Mutating a nanobody against a Bet v I/Major latex protein

The target is a Bet v I/Major latex protein domain-containing protein from Magnoliidae.

Target sequence: MAAAKGFTLELESPVAPRRLFHASVTDAHNLIPKIMARVVVSGEMIQGNGEVGSVKQFKFTEVIPFKHVSERVDQLDKEKLHYSYSVIEGANVGTKLLSSVYHIKFEPSGTIEEGCSYKLSAEYTPMEGQEVTDEDVQTGKQGALGMVKAVEGYLLANPDVYA

Starting nanobody, numbered sequentially along the chain: QVQLVESGGGLVQAGGSLRLSCAASGFLSFFAEIAWYRQAPGKEREWVAAILTFGGYKRYADSVKGRFTISRDNAKNTVYLQMNSLKPEDTAVYYCNVNNQDPNLELENYWGQGTQVTVSA

Predicted complex (target, then binder):
């Protein structure tokens, strides 16, 4: 079995945990195309209604070398604000990667009053004969950071959204 | 607001190489697209290559594939265009362009002043 690689990402946000959770998880398929319109054409729940086993699909503009990514919900705990998902199509799954799995936790911040401690981990398993490089990991980390910072920026600039 | 400064242009013999730099100052979103365009005399400005800050995805015009390489130094907020195997038809003013989207969803588009590349036969 080829070695799996991954990363962790932790940041502190002034956005409250439930607000950030709703924007980046439960309503992400509607929000992301709006805030990332240069990159994402559309988001859709193509299977299920958001529960475990549901599949979200995001379609991309031509700036992305693949047409879409499909994400399956593996864990959704709306009380603890824990979310896990697997990429099942796109983002090198089926070519370079056997699996790409993400875990996200939204907790009260210990440093920012009414803020969120955002914790994400990712795990990449290469296909046989393939290798996950440090560059691949850094690319994934930069993408995950970009996503949460874009959502955070939008919410801070638009205080009534998901209030 | 973003300001862009190109450098590295010049005169070079066919078959030679040049490296262009585009230094960006100001805020770039994590979803900005930084691109090189070129404009030869009497012709429309044409897209050459682009790199997306999200994921580092790169794209090239067919006319430069295999000869030009775009790259980004995130620490310096600088994008490079390495131009190899230059041809006289590569002669143009090369412009750096940034497409950015701020948190209020306003599209921002910035251009540099351009740098001349001249390829002699």
């Amino acid at each position: 079995m080829a070695a799996a690689k991954g990363f962790t990402l932790e940041l502190e946000s002034p956005v409250a945990p439930r607000r950030l959770f709703h924007a980046s998880v439960t309503d992400a398929h509607n929000l992301i195309p709006k805030i990332m319109a240069r990159v994402v054409v559309s988001g859709e729940m193509i299977q299920g209604n958001g529960e475990v086993g549901s599949v979200k699909q995001f379609k991309f503009t031509e700036v992305i070398p693949f047409k879409h990514v499909s994400e399956r919900v593996d864990q959704l705990d709306k009380e603890k604000l824990h979310y896990s998902y697997s990429v099942i199509e796109g983002a090198n799954v089926g070519t370079k990667l056997l699996s790409s799995v993400y875990h996200i936790k939204f907790e009260p911040s210990g440093t920012i009053e009414e803020g969120c401690s955002y914790k994400l981990s990712a795990e990449y398993t290469p296909m046989e004969g393939q290798e996950v490089t440090d560059e691949d990991v850094q690319t994934g980390k930069q993408g995950a950071l970009g996503m949460v910072k874009a959502v955070e920026g939008y919410l801070l600039a638009n205080p009534d959204v998901y209030a | 607001q973003v300001q862009l400064v190109e450098s590295g242009g010049g005169l070079v013999q066919a078959g030679g190489s040049l490296r262009l730099s585009c230094a960006a100052s100001g805020f770039l979103s994590f979803f900005a697209e930084i691109a090189w365009y070129r404009q030869a005399p009497g012709k429309e400005r044409e897209w050459v290559a682009a790199i997306l800050t999200f994921g580092g995805y790169k794209r090239y015009a067919d006319s430069v594939k295999g000869r030009f390489t775009i790259s980004r130094d995130n620490a310096k907020n600088t994008v490079y265009l390495q131009m190899n195997s230059l041809k006289p038809e590569d002669t143009a003013v090369y412009y750096c362009n940034v497409n950015n989207q701020d948190p209020n969803l306003e599209l921002e588009n910035y251009w540099g002043q351009g740098t001349q590349v001249t390829v002699s036969a």

All structures and effects reported here are computed predictions, not measurements.

The first mutant combines N99W, Q101T and P103A in CDR3. Asn99 rests against target Arg38, Gln101 skims target residues 34 to 38, and Pro103 sits on target Gly153. The predicted effect is negative. No reliable binding mode emerges, so contacts cannot explain the loss, and the starting design remains the parent sequence.

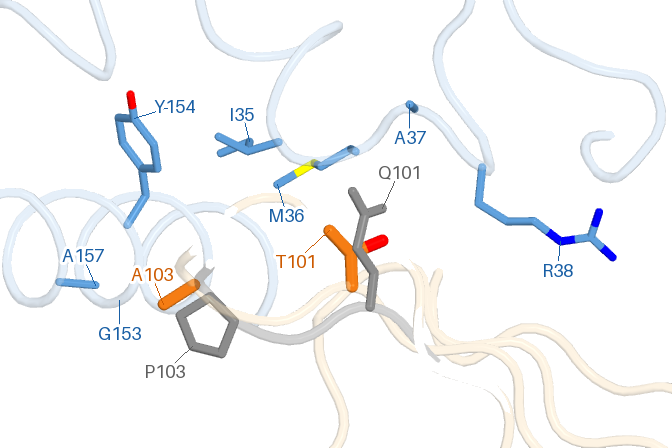
P103A and Q101T near target Ile35 to Arg38 and Gly153, with old side chains gray, new ones orange and target residues blue. Throughout, dashed lines are the polar contacts of just the one model drawn; the description keeps to bonds found in a majority of the models.

F30V shrinks a CDR1 ring lying on target Leu145, Gly146 and Lys149, while G55Q adds a CDR2 side chain where glycine grazes target Thr139. The predicted effect is neutral, and neither is kept. Val30 meets target Gly146 and Ala150, and Gln55 meets target Thr139 and Gly143, so gains may offset losses.

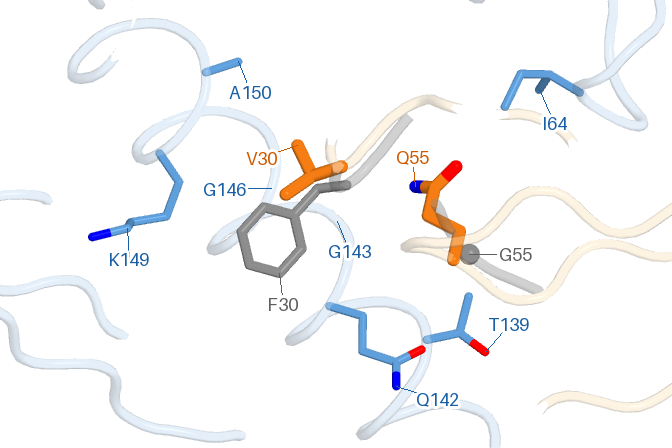
F30V and G55Q with target Thr139, Gly143, Gly146 and Ala150.

F54R puts a charge in place of a CDR2 ring that contacts target Ile64 and Gly143. It is predicted to destabilize the complex greatly. The nanobody can no longer be placed with confidence, perhaps because arginine is poorly suited to this nonpolar contact.

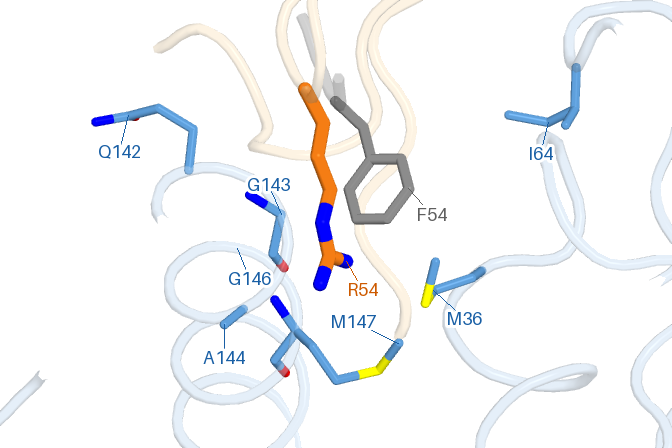
F54R, overlaid on the parent's pose, near target Ile64 and Gly143.

F30L, L52W and N99G alter all three loops. Phe30 lies on the target helix around Gly146, Leu52 touches target Val39 and Val63, and Asn99 touches target Arg38. The predicted effect is strongly negative. The pose is uncertain; tryptophan may crowd the valines, but its effect is not isolated.

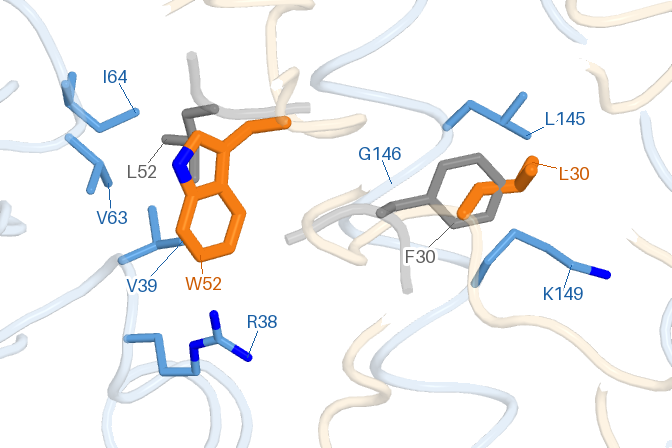
L52W and F30L with target Val39, Val63, Leu145 and Lys149.

Next come F54L, R59I and N104M. Phe54 contacts target Ile64 and Gly143, Arg59 leans on target Val63, and Asn104 brushes target Ala157 and Asn158. Together they are predicted to destabilize the complex severely. Without a dependable pose, the cause remains open.

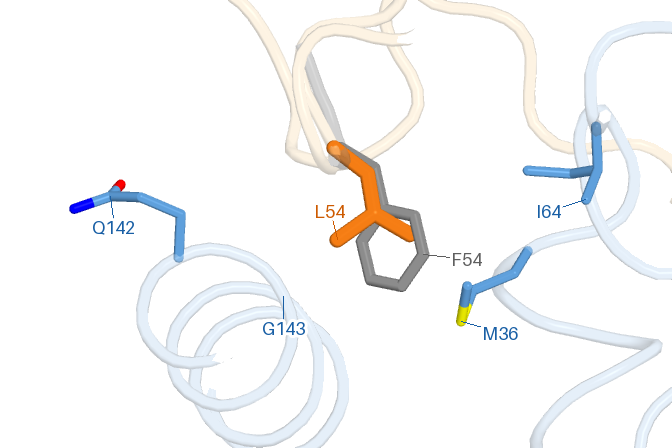
F54L, overlaid on the parent's pose, near target Ile64 and Gly143.

G55L replaces the glycine near target Thr139, and N100D changes a CDR3 residue with no steady target contact. The predicted effect is strongly positive, and both enter the parent sequence. Leu55 lies against target Gln142, Asp100 just reaches target Arg38, and binder Gln101 gains a hydrogen bond to the backbone of target Ala37. Added packing or charge attraction could be responsible. Meanwhile, binder Phe31 leaves target Ala150, and binder Phe54 leaves target Gly143.

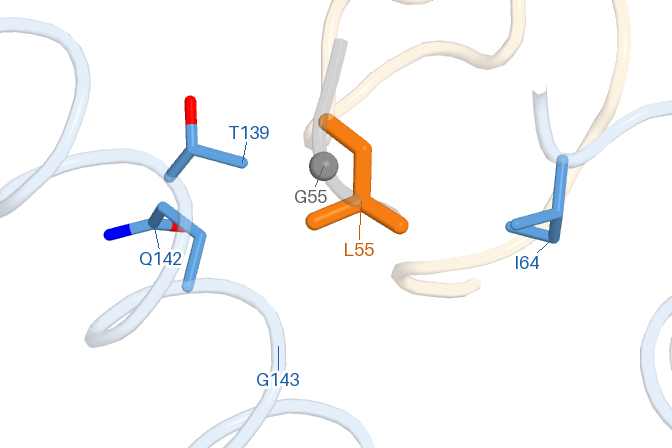
G55L beside target Thr139, Gln142 and Gly143.

F31E, Y57H and N99D change Phe31, now on target Met36, Val39 and Gly146; Tyr57, on target Ile64, Pro65 and Thr139; and Asn99, on target Arg38. This mutant is predicted to destabilize the complex greatly. No clear pose results, and burying glutamate against methionine and valine is one plausible cost.

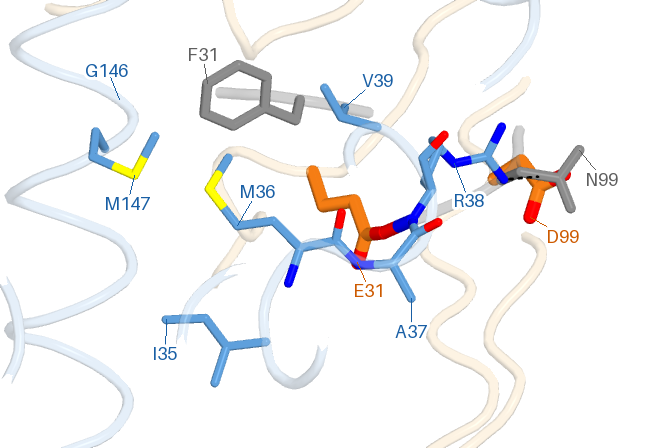
F31E and N99D with target Met36, Arg38 and Val39.

F31Y adds a hydroxyl to the same ring, L55F enlarges the residue on target Gln142, and Q101M removes the amide bonded to target Ala37. The predicted effect is strongly negative. Tyr31 bonds to the backbone of target Ile35 and Phe55 contacts target Gly143, but Met101 makes only glancing contact. Losing glutamine's hydrogen bond may outweigh the gains.

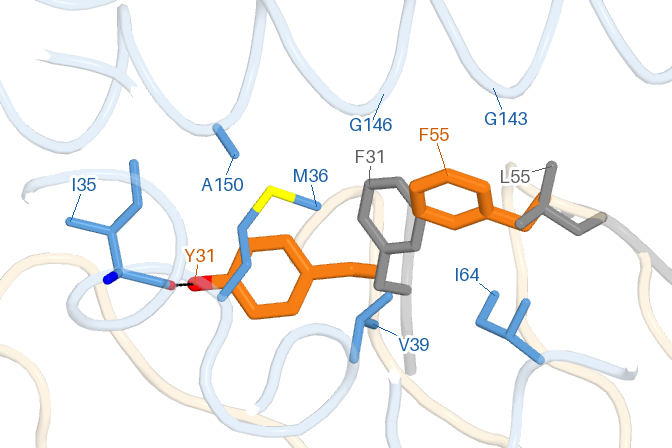
F31Y and L55F with target Ile35, Met36 and Gly143.

Another mutant carries R59H, N104L and L105F. Arg59 contacts target Glu62 and Val63, Asn104 skims target Ala157 and Asn158, and Leu105 nestles among target Lys34, Ile35 and Tyr154. A large destabilization is predicted. The binding geometry is too uncertain to show which mutation matters.

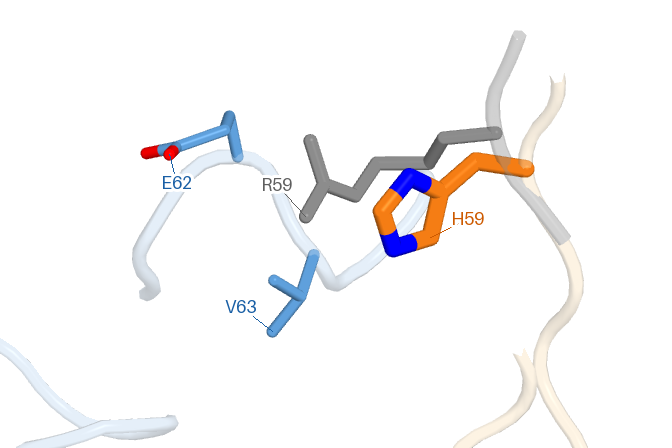
R59H beside target Glu62 and Val63.

L105D alone makes the residue among target Lys34, Ile35 and Tyr154 acidic. The predicted effect is negative. Asp105 retains only the lysine contact, although binder Gln101 and Asn104 gain hydrogen bonds. This site probably values nonpolar packing above a charge complementary to lysine.

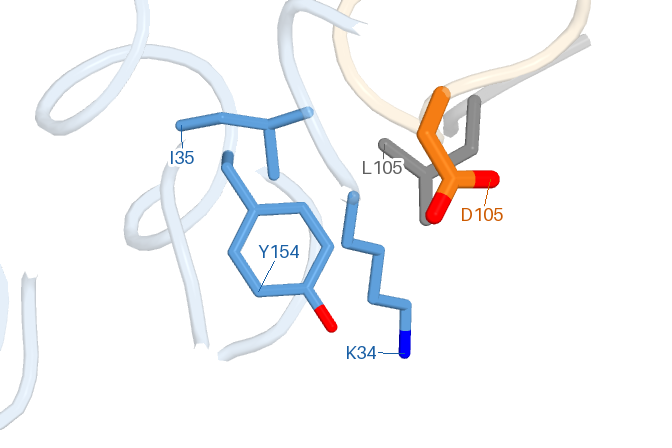
L105D with target Lys34, Ile35 and Tyr154.

F54R now appears in a parent sequence where Phe54 only brushes target Gln142. It is predicted to stabilize the complex and is carried forward. Arg54 forms a hydrogen bond with that glutamine. The reversal likely reflects context: after G55L and N100D, the ring has little packing left to lose, and a long polar side chain can find a partner.

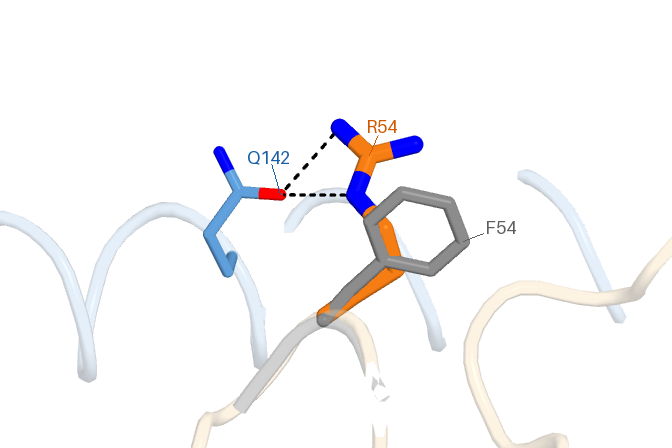
F54R beside target Gln142.

L52W enlarges the leucine on target Val63, and Y57D removes the ring lying across target Ile64, Pro65 and Thr139. The predicted effect is strongly negative. No trustworthy pose remains; crowding at position 52 or a charge facing the nonpolar target loop could each contribute.

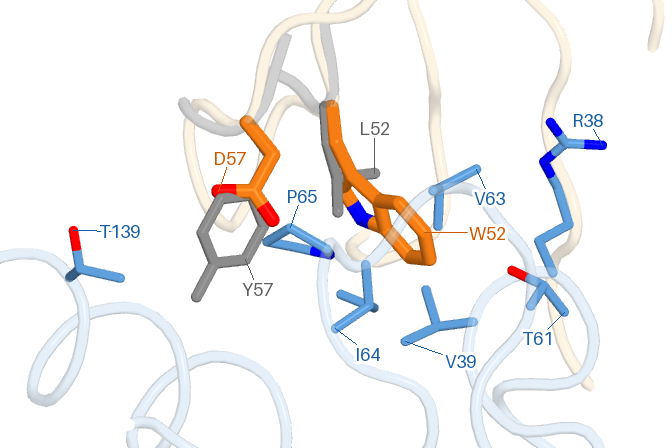
Y57D and L52W, overlaid on the parent's pose, near target Val63, Ile64 and Pro65.

R54Y replaces the arginine bonded to target Gln142, while P103R replaces a proline lightly touching target Gly153, Tyr154, Ala157 and Asn158. The pair is predicted to destabilize the complex. Arg103 contacts target Gly153, but Tyr54 lacks the hydrogen bond and binder Phe30 loses target Lys149, which may explain the decline.

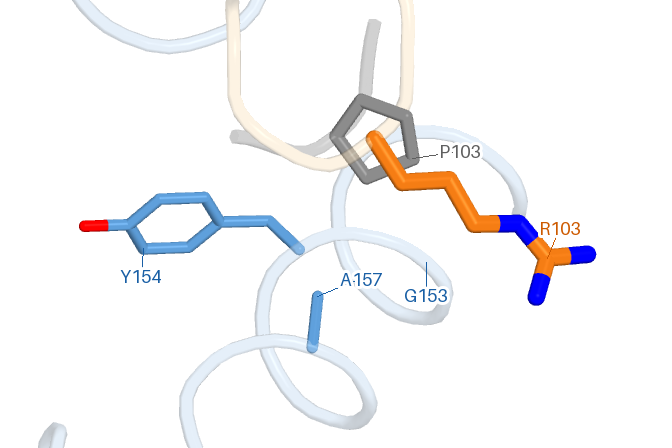
P103R with target Gly153, Tyr154 and Ala157.

L28D changes a CDR1 residue that has no lasting contact with the target. The predicted effect is negative. Asp28 has none either, yet hydrogen bonds vanish between binder Arg54 and target Gln142, and between binder Gln101 and the backbone of target Lys34. The leucine may help position the binding loops.

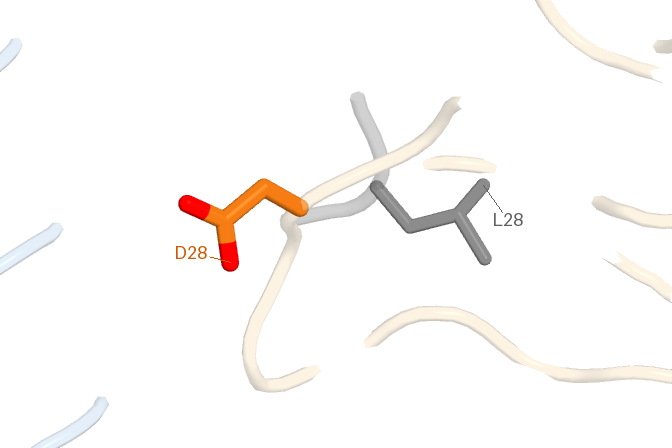
L28D, with no target residue close enough to be drawn.

F30Y adds a hydroxyl to the ring on target Leu145, Gly146 and Lys149, and Q101R replaces the glutamine bonded to the target backbone at Lys34 and Ala37. These are predicted to destabilize the complex. Tyr30 keeps the ring's contacts and binder Leu55 gains a backbone bond to target Thr139, but Arg101 merely grazes target Arg38 and binder Leu105 loses target Tyr154. Glutamine's lost bonds are a plausible cause.

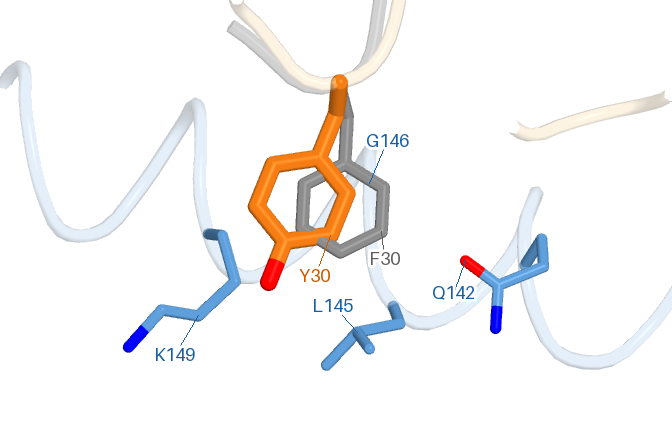
F30Y with target Leu145, Gly146 and Lys149.

R54S, R59Y and N99E affect three polar residues: Arg54, bonded to target Gln142; Arg59, on target Glu62 and Val63; and Asn99, which touches target Arg38 and bonds to it through the backbone. The predicted effect is strongly negative. Tyr59 bonds to the backbone of target Val63, but Ser54 and Glu99 scarcely reach their partners. Serine is probably too short, and an opposite charge does not ensure contact with target Arg38.

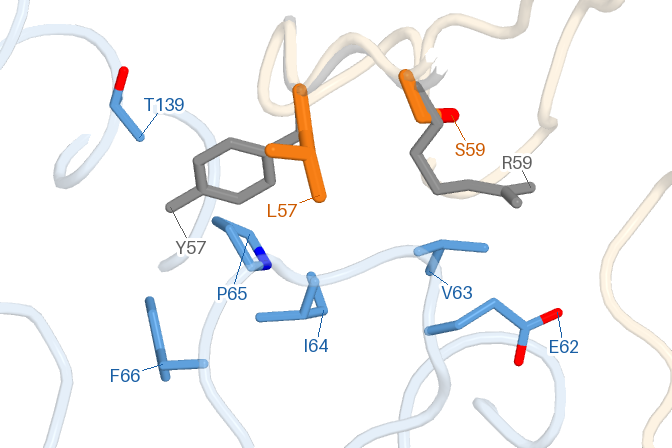
Y57L and R59S, from a separate mutant overlaid on the parent's pose, near target Glu62 to Phe66.

That same Arg59 and Asn99, with those same contacts, also change in the mutant Y57L, R59S and N99H, which is made just before the one above and also removes the ring on target Ile64, Pro65 and Thr139. It is predicted to destabilize the complex greatly. Its pose is unresolved, though shorter side chains may cover the target loop less well. Neither mutant replaces the parent sequence.

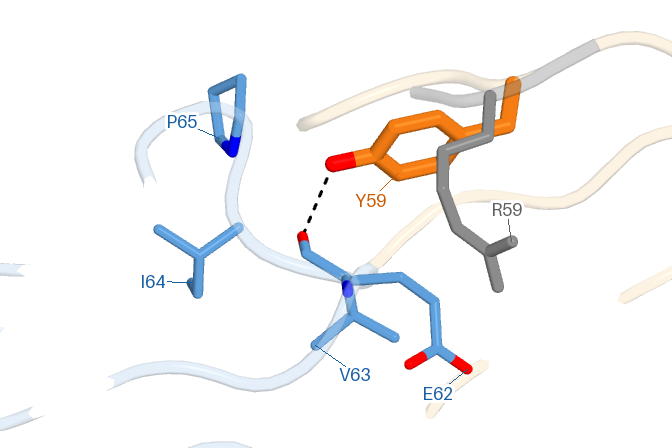
R59Y, from the mutant with R54S and N99E, beside target Glu62 to Pro65.

F30V shrinks the ring on target Leu145, Gly146 and Lys149, this time alongside A32P and E108L, at positions without steady target contact. The predicted effect is positive, and all three are kept. Val30 fits against target Gly146, Lys149 and Ala150, the Leu108 backbone bonds to target Arg38, and Pro32 stays off the target. Binder Phe31 and Arg54 gain packing on the target helix, although a salt bridge from binder Glu33 to target Arg38 is lost, as is some packing by binder Tyr57 and Arg59. A closer fit to the helix may explain the gain, but no single mutation can be credited.

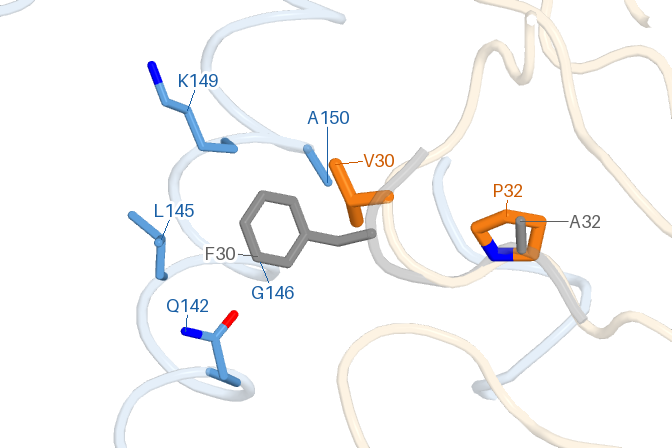
F30V and A32P with target Gly146, Lys149 and Ala150.

The best design carries F30V, A32P, F54R, G55L, N100D and E108L. Its modelled interface is confident, and the predicted effect relative to the start is strongly positive.

Final sequence: QVQLVESGGGLVQAGGSLRLSCAASGFLSVFPEIAWYRQAPGKEREWVAAILTRLGYKRYADSVKGRFTISRDNAKNTVYLQMNSLKPEDTAVYYCNVNDQDPNLELLNYWGQGTQVTVSA

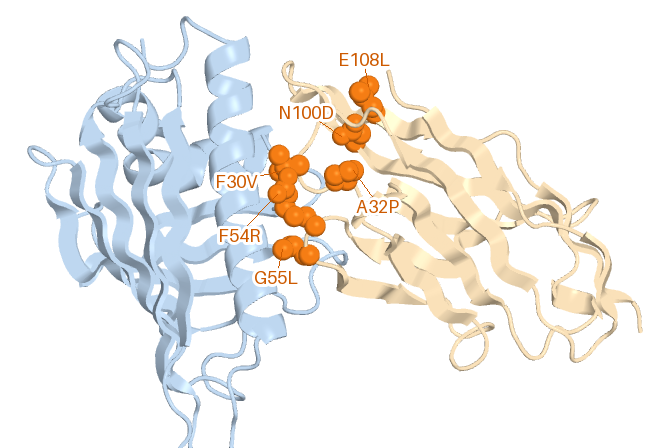
The final complex, with the target pale blue, the binder pale orange and the side chains that differ from the start as orange spheres.

The predictions favor nonpolar packing supported by well-placed hydrogen bonds. On the target helix from Gln142 to Ala150, that means valine or phenylalanine at binder position 30, Phe31 reaching across to target Met36, and Leu55. Arg54 is favored there only with Leu55 and Asp100 present. On the target loop from Glu62 to Pro65, the favored binder residues are aliphatic Leu52, aromatic Tyr57 and long, basic Arg59, although these are only varied in combination. In CDR3, Asn99 and Asp100 meet target Arg38, the Gln101 amide suits the target backbone at Lys34 and Ala37, and hydrophobic Leu105 covers target Ile35 and Tyr154.

The predictions disfavor aspartate at binder positions 105 and 28, even though the latter lies outside the interface. With less certainty about individual mutations, they also argue against acidic residues at 31 and 57, tryptophan at 52, and replacing Asn99 or Gln101.